Biochemist: The target is a DUF4440 domain-containing protein from Pseudomonas.

Target sequence: MQSGEPQQVAALYSDDAILLPTLSSKPRLTAESRIDYFKGFLSKQPSGVLNTYHVTQGCNMVNLSGLYTFTFARTGEKVPARYSFTYRLDAGHWLIHSHHSSLLPGS

Starting minibinder: MSFEIEEDDKTITFRVRFDSGNTLSMKVPFKDEDEKDKFLRFLKDMAKSYEESPEAAVAHLMMSIAAAAA

Structural biologist: Every structure and binding outcome here is predicted by computation rather than measured.

Biochemist: With the starting binder as the reference, do its substitutions Phe30Tyr and Ala70Lys improve, impair or maintain binding?

Structural biologist: They likely impair it greatly. Tyr30 loses the phenylalanine's contact with target Tyr53. Ala70 nestles among target Tyr37, Phe38 and Phe41, its backbone hydrogen-bonding to Thr22 and Tyr37; lysine keeps just the Phe41 contact. That aromatic pocket may not suit a long, charged side chain.

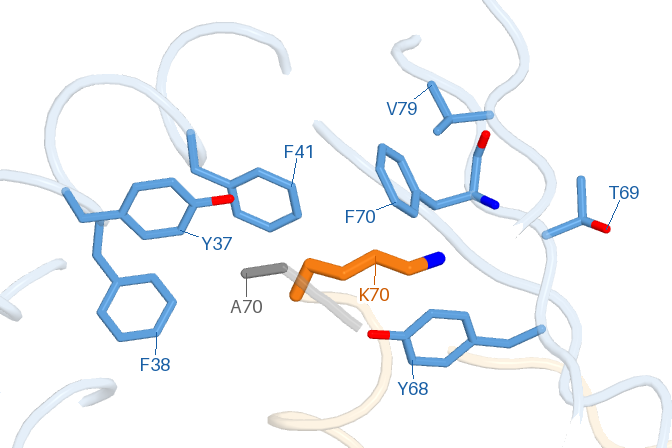
Ala70Lys near target Tyr37, Phe38 and Phe41, with the old side chain gray, the new one orange and target residues blue. These views use one predicted model apiece and draw its polar contacts as dashes; the description keeps to bonds found in a majority of the models.

Biochemist: What is the impact of Phe39Met with Leu61Glu?

Structural biologist: Predicted binding strength decreases. In the first helix, Phe39 spans target Leu50 and Tyr53, whereas methionine reaches only Tyr53. Position 61 has no stable contact either way, but the binder shifts, and its Met63 and Ser64 lose packing.

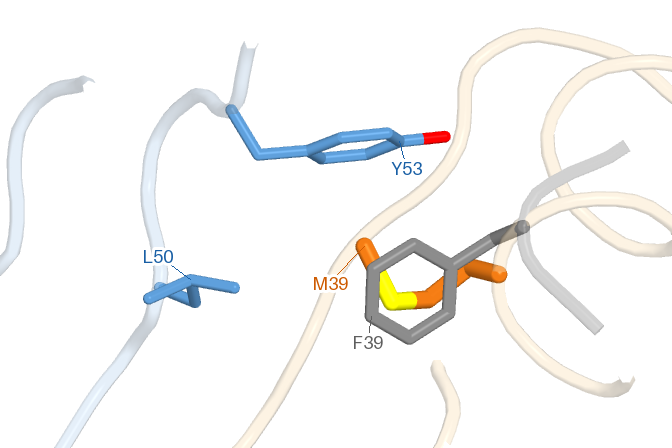
Phe39Met beside target Leu50 and Tyr53.

Biochemist: Is the Leu24Ile, Phe30Asp variant a weaker or stronger partner?

Structural biologist: Much weaker, the prediction suggests. Leu24, on the third strand, rests against target Pro46, which isoleucine merely grazes. Aspartate in the following loop gives up target Tyr53. Both changes cost nonpolar contact, so either could be responsible.

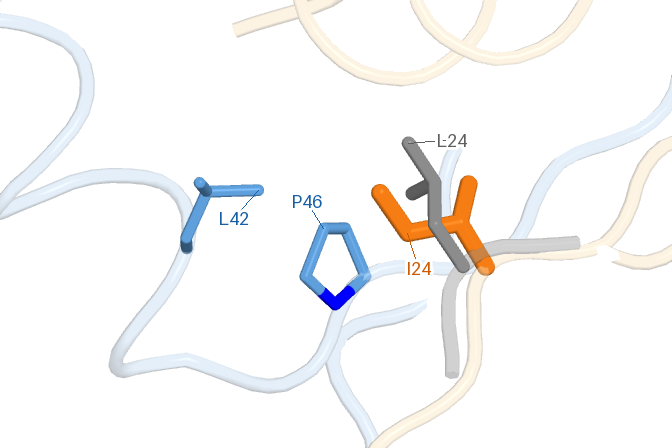
Leu24Ile near target Leu42 and Pro46.

Biochemist: How would you expect Phe42Met with Ser64Gly to affect binding?

Structural biologist: They likely maintain it, and the reference stays. Met42, in the first helix, keeps target Val55 but loses Val62. Gly64, in the second, forfeits serine's hydrogen bond to target Tyr87. The contacts don't explain why these losses are tolerated.

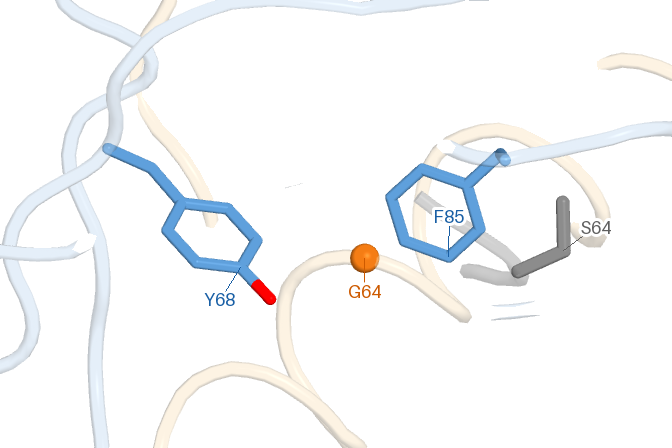
Ser64Gly near target Tyr68 and Phe85, with the old binder overlaid on the new pose.

Biochemist: What do Lys27Arg and Glu35Arg do to binding strength?

Structural biologist: It is predicted to decrease. Arg27 preserves the backbone hydrogen bonds to target Gly48 and Leu50 and adds packing on Val49. Arg35 loses glutamate's faint touch on target Tyr53, while binder Phe18 leaves target Gln8 and Val9. The added positive charge may be unfavorable, though that is a guess.

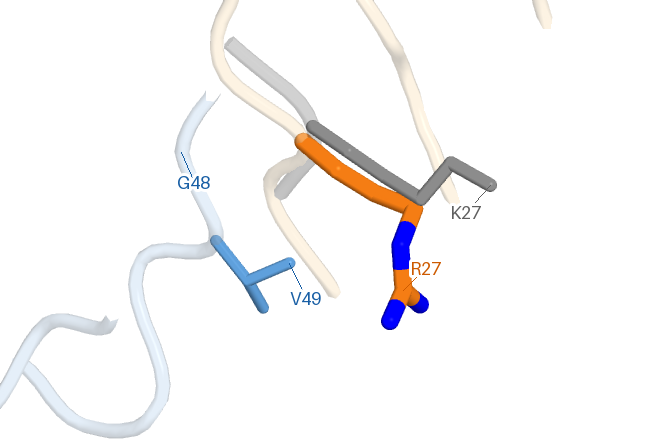
Lys27Arg beside target Gly48 and Val49.

Biochemist: Does Val28Ile with His60Arg make a weaker or stronger partner?

Structural biologist: Stronger, the model suggests, so this becomes the reference. Ile28 sits on target Leu50 as valine does, with an extra carbon to bury. Arg60, like histidine, only brushes target Leu12. Elsewhere, binder Ser25 gains a backbone hydrogen bond to target Pro46, and binder Phe42 reaches target Leu64. A snugger fit is plausible, but neither substitution can be credited alone.

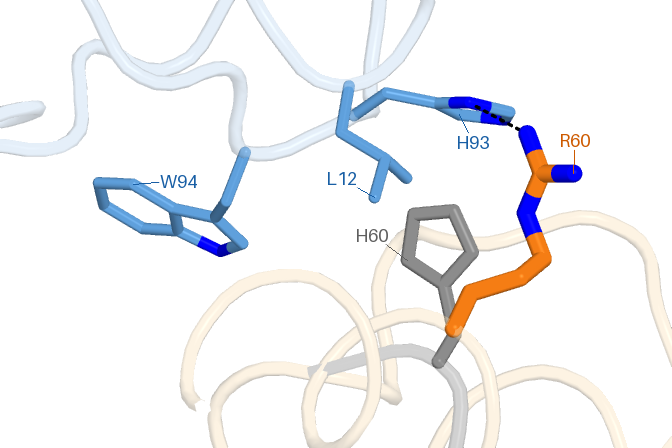
His60Arg near target Leu12, His93 and Trp94.

Biochemist: Do Ile28Val and Ala67Gly improve, impair or maintain binding?

Structural biologist: They likely impair it. Val28 still meets target Leu50, but those gains at binder Ser25 and Phe42 disappear. Gly67 lacks the methyl group that lies against target Phe38, and glycine may also loosen the second helix.

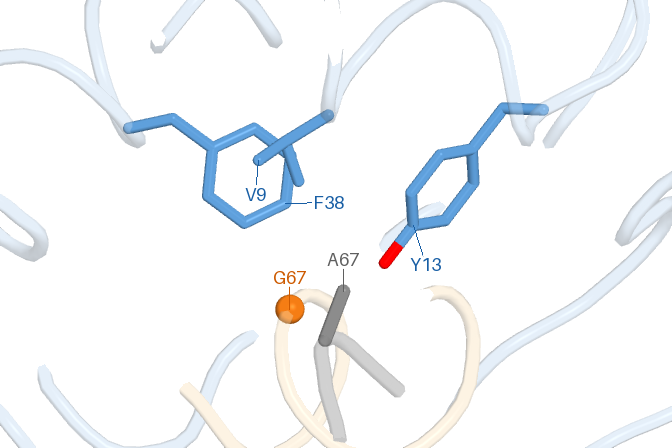
Ala67Gly near target Val9, Tyr13 and Phe38.

Biochemist: What is the impact of Met26Glu with Lys27Ile?

Structural biologist: Predicted binding strength is essentially unaffected, so the reference stands. Glu26 gives up methionine's contact with target Tyr68, while Ile27 retains the hydrogen bonds to target Gly48 and Leu50. Strand pairing uses the backbone, which may explain the tolerance, although opposing effects could cancel.

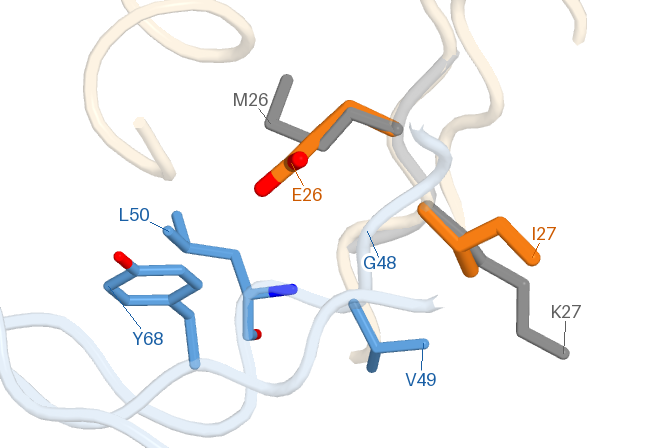
Met26Glu and Lys27Ile beside target Gly48, Val49, Leu50 and Tyr68.

Biochemist: Is the Asn22Thr, Ile65Phe variant weaker or stronger?

Structural biologist: Far weaker, by prediction. The shorter Thr22 loses asparagine's hydrogen bond to target Glu5. Ile65, in the second helix, fits among target Leu50, Leu64 and Phe85; phenylalanine meets Leu64 and Tyr87 instead, perhaps because its ring is the wrong shape for that hollow.

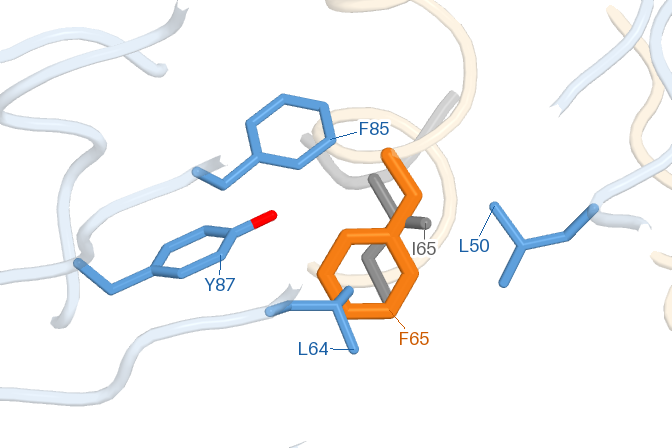
Ile65Phe among target Leu50, Leu64, Phe85 and Tyr87.

Biochemist: What is your estimate for Phe42Tyr with Ala68Gln?

Structural biologist: They likely impair binding severely. Tyr42 hydrogen-bonds to target Gln57 but loses Val62 and Leu64. Near the binder's end, Gln68 retains alanine's packing on target Phe85 and His99, and hydrogen-bonds to Tyr13, Tyr68 and His99. The binder shifts, however, and the new bonds may not repay the cost of burying larger, polar groups.

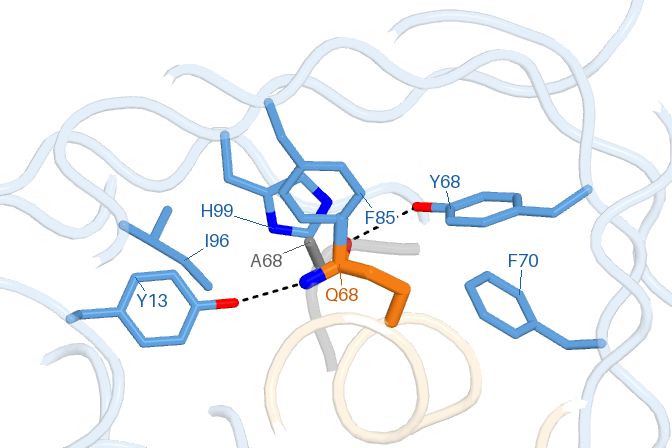
Ala68Gln among target Tyr13, Tyr68, Phe85 and His99.

Biochemist: How does binding strength respond to Phe30Ile and Ser64Thr?

Structural biologist: The predicted strength falls sharply. Ile30 loses target Tyr53, so being nonpolar seems insufficient there. Thr64 keeps target Leu12 and Tyr87, but loses Ile96 and serine's hydrogen bond to Tyr87. Since the glycine variant tolerates losing that bond, crowding or the change at 30 is a likelier cause.

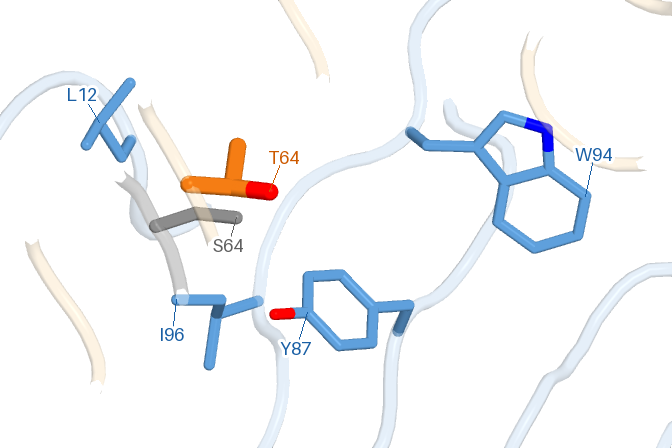
Ser64Thr among target Leu12, Tyr87, Trp94 and Ile96.

Biochemist: Do Thr23His and Ile65Phe give a weaker or stronger partner?

Structural biologist: A much weaker one, the model indicates. His23 loses threonine's glancing contacts around target Pro46. Phe65 touches target Leu64 and Phe85 but again misses Leu50. Two poor variants sharing this ring cast suspicion on it, without isolating it.

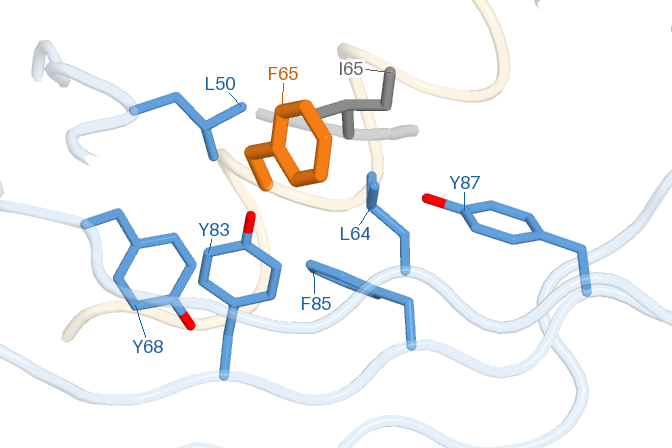
Ile65Phe near target Leu50, Leu64 and Phe85.

Biochemist: Would Ser25Lys with Phe30Ile improve, impair or maintain binding?

Structural biologist: They likely impair it greatly. Lys25 lies against target Ser47 and keeps the backbone bond to Gly48, but loses the one to Pro46, possibly fraying the strand pairing. Ile30 once more fails to hold target Tyr53.

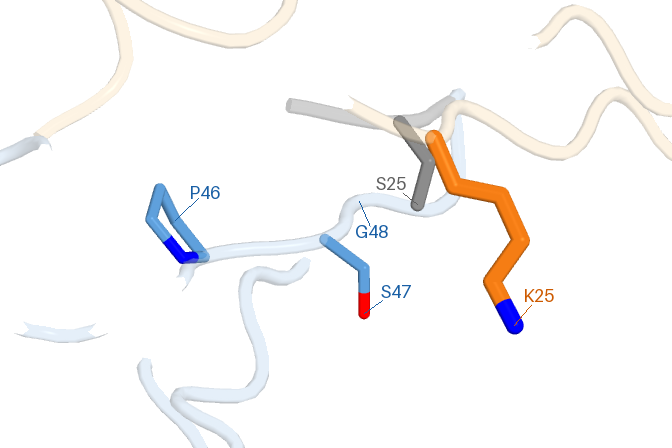
Ser25Lys beside target Pro46, Ser47 and Gly48.

Biochemist: What is the impact of Ile65Ala with Ala67Tyr?

Structural biologist: Predicted binding strength decreases steeply. Ala65 touches target Phe85 and Tyr87 but no longer Leu50 or Leu64, probably leaving a gap. Tyr67 trades target Phe38 for Val9 and may be too bulky for that site.

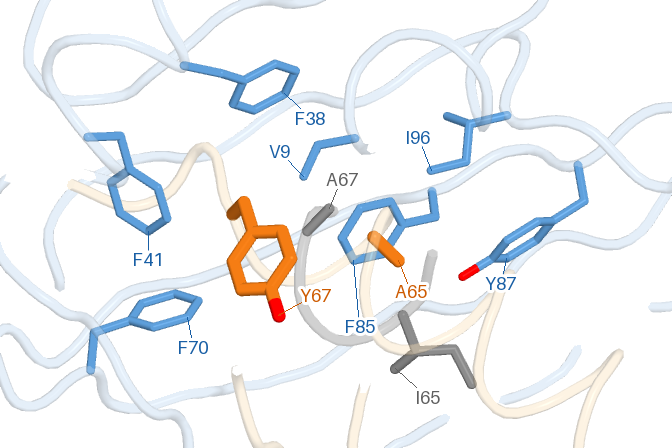
Ile65Ala and Ala67Tyr near target Val9, Phe38, Phe85 and Tyr87.

Biochemist: Is the Phe18Pro, Pro29Met variant weaker or stronger?

Structural biologist: Far weaker, it appears from the prediction. Met29 touches target Val49 just as proline does. Pro18 keeps target Glu5 but loses Val9, and the side chains of binder Ser20 and Asn22 lose their hydrogen bonds to Glu5. Proline lacks a backbone NH and could distort the second strand.

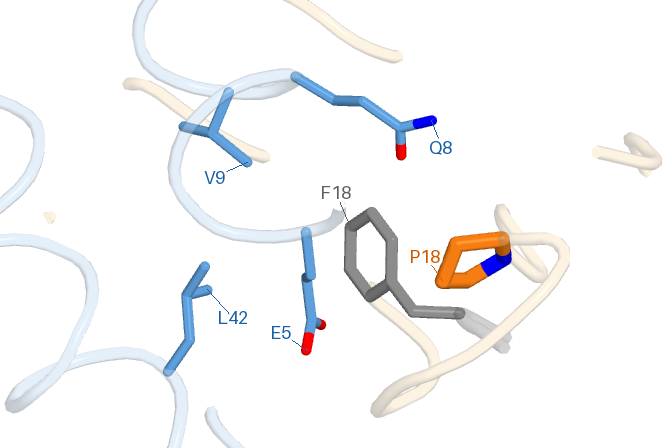
Phe18Pro near target Glu5, Gln8 and Val9.

Biochemist: What do you estimate for Lys27Val with Ala67Leu?

Structural biologist: They likely improve binding, and this variant becomes the reference. Val27 keeps the backbone bonds to target Gly48 and Leu50, and its branched side chain suits a strand. Leu67 extends alanine's contact with target Phe38 to Val9 and Tyr13. Filling that hydrophobic site is a plausible explanation, though valine may contribute too.

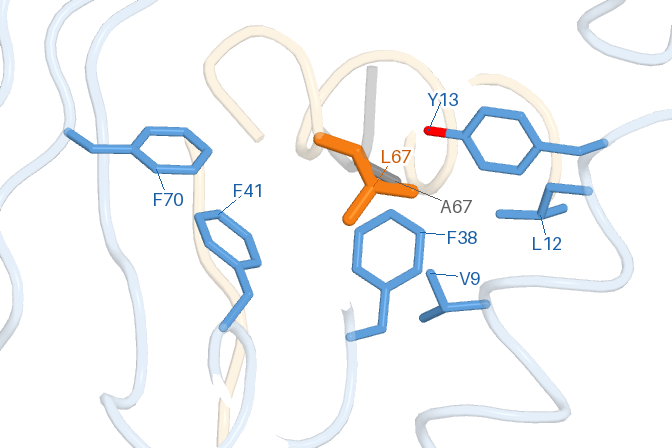
Ala67Leu among target Val9, Tyr13 and Phe38.

Biochemist: What do Glu51Ile and Ala69Ser do to binding strength?

Structural biologist: It is predicted to drop sharply. In a loop, Glu51 skims target His93, whereas Ile51 packs and backbone-bonds with Gly92. Ser69 retains target Tyr68 and Phe70 and adds Phe41, but loses alanine's backbone bond to Thr22. A hydroxyl among those rings may be costly to bury.

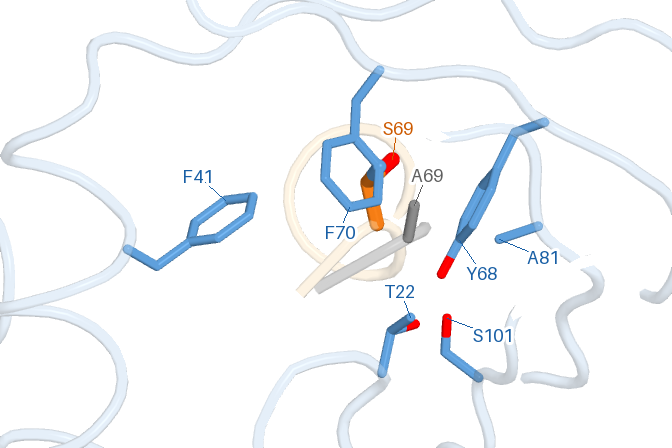
Ala69Ser near target Thr22, Phe41, Tyr68 and Phe70.

Biochemist: Which design comes out best overall?

Structural biologist: The one carrying Lys27Val, Val28Ile, His60Arg and Ala67Leu. It is predicted to bind far better than the start, with a confidently modelled interface.

Final sequence: MSFEIEEDDKTITFRVRFDSGNTLSMVIPFKDEDEKDKFLRFLKDMAKSYEESPEAAVARLMMSIALAAA

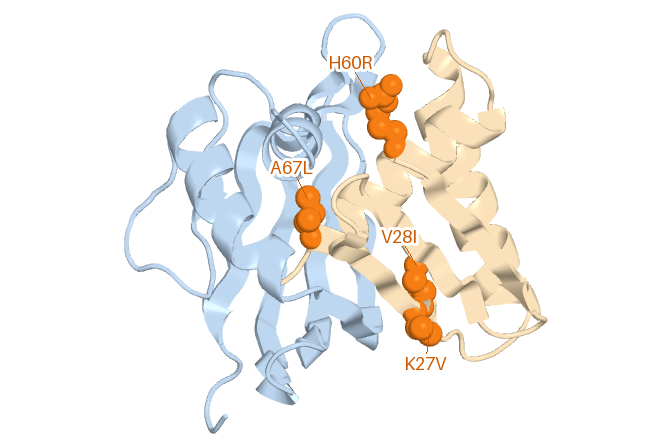
The final complex, with the target pale blue, the binder pale orange and side chains differing from the start as orange spheres.

Biochemist: What does this target want from a binder?

Structural biologist: The predictions favor a paired strand backed by close-fitting hydrophobic side chains. Binder positions 25 and 27 pair with target Pro46, Gly48 and Leu50. Position 27 accepts lysine, isoleucine or valine, and isoleucine at 28 covers target Leu50.

Phenylalanines at binder positions 30 and 39 hold target Tyr53, and Phe18 covers target Val9, while binder Ser20 and Asn22 hydrogen-bond to target Glu5. Binder Phe42, Met46 and Tyr50 cover the patch formed by target Val55, Val62, His93 and Trp94.

Toward the binder's end, size seems critical. The predictions favor a small residue at 64, isoleucine at 65, leucine at 67, and alanines at 68 to 70 among the target's aromatic rings. They argue against replacing Phe30, placing proline at 18, putting a ring or alanine at 65, or enlarging the terminal alanines with polar groups. Because the substitutions come in pairs, each of these preferences remains an inference.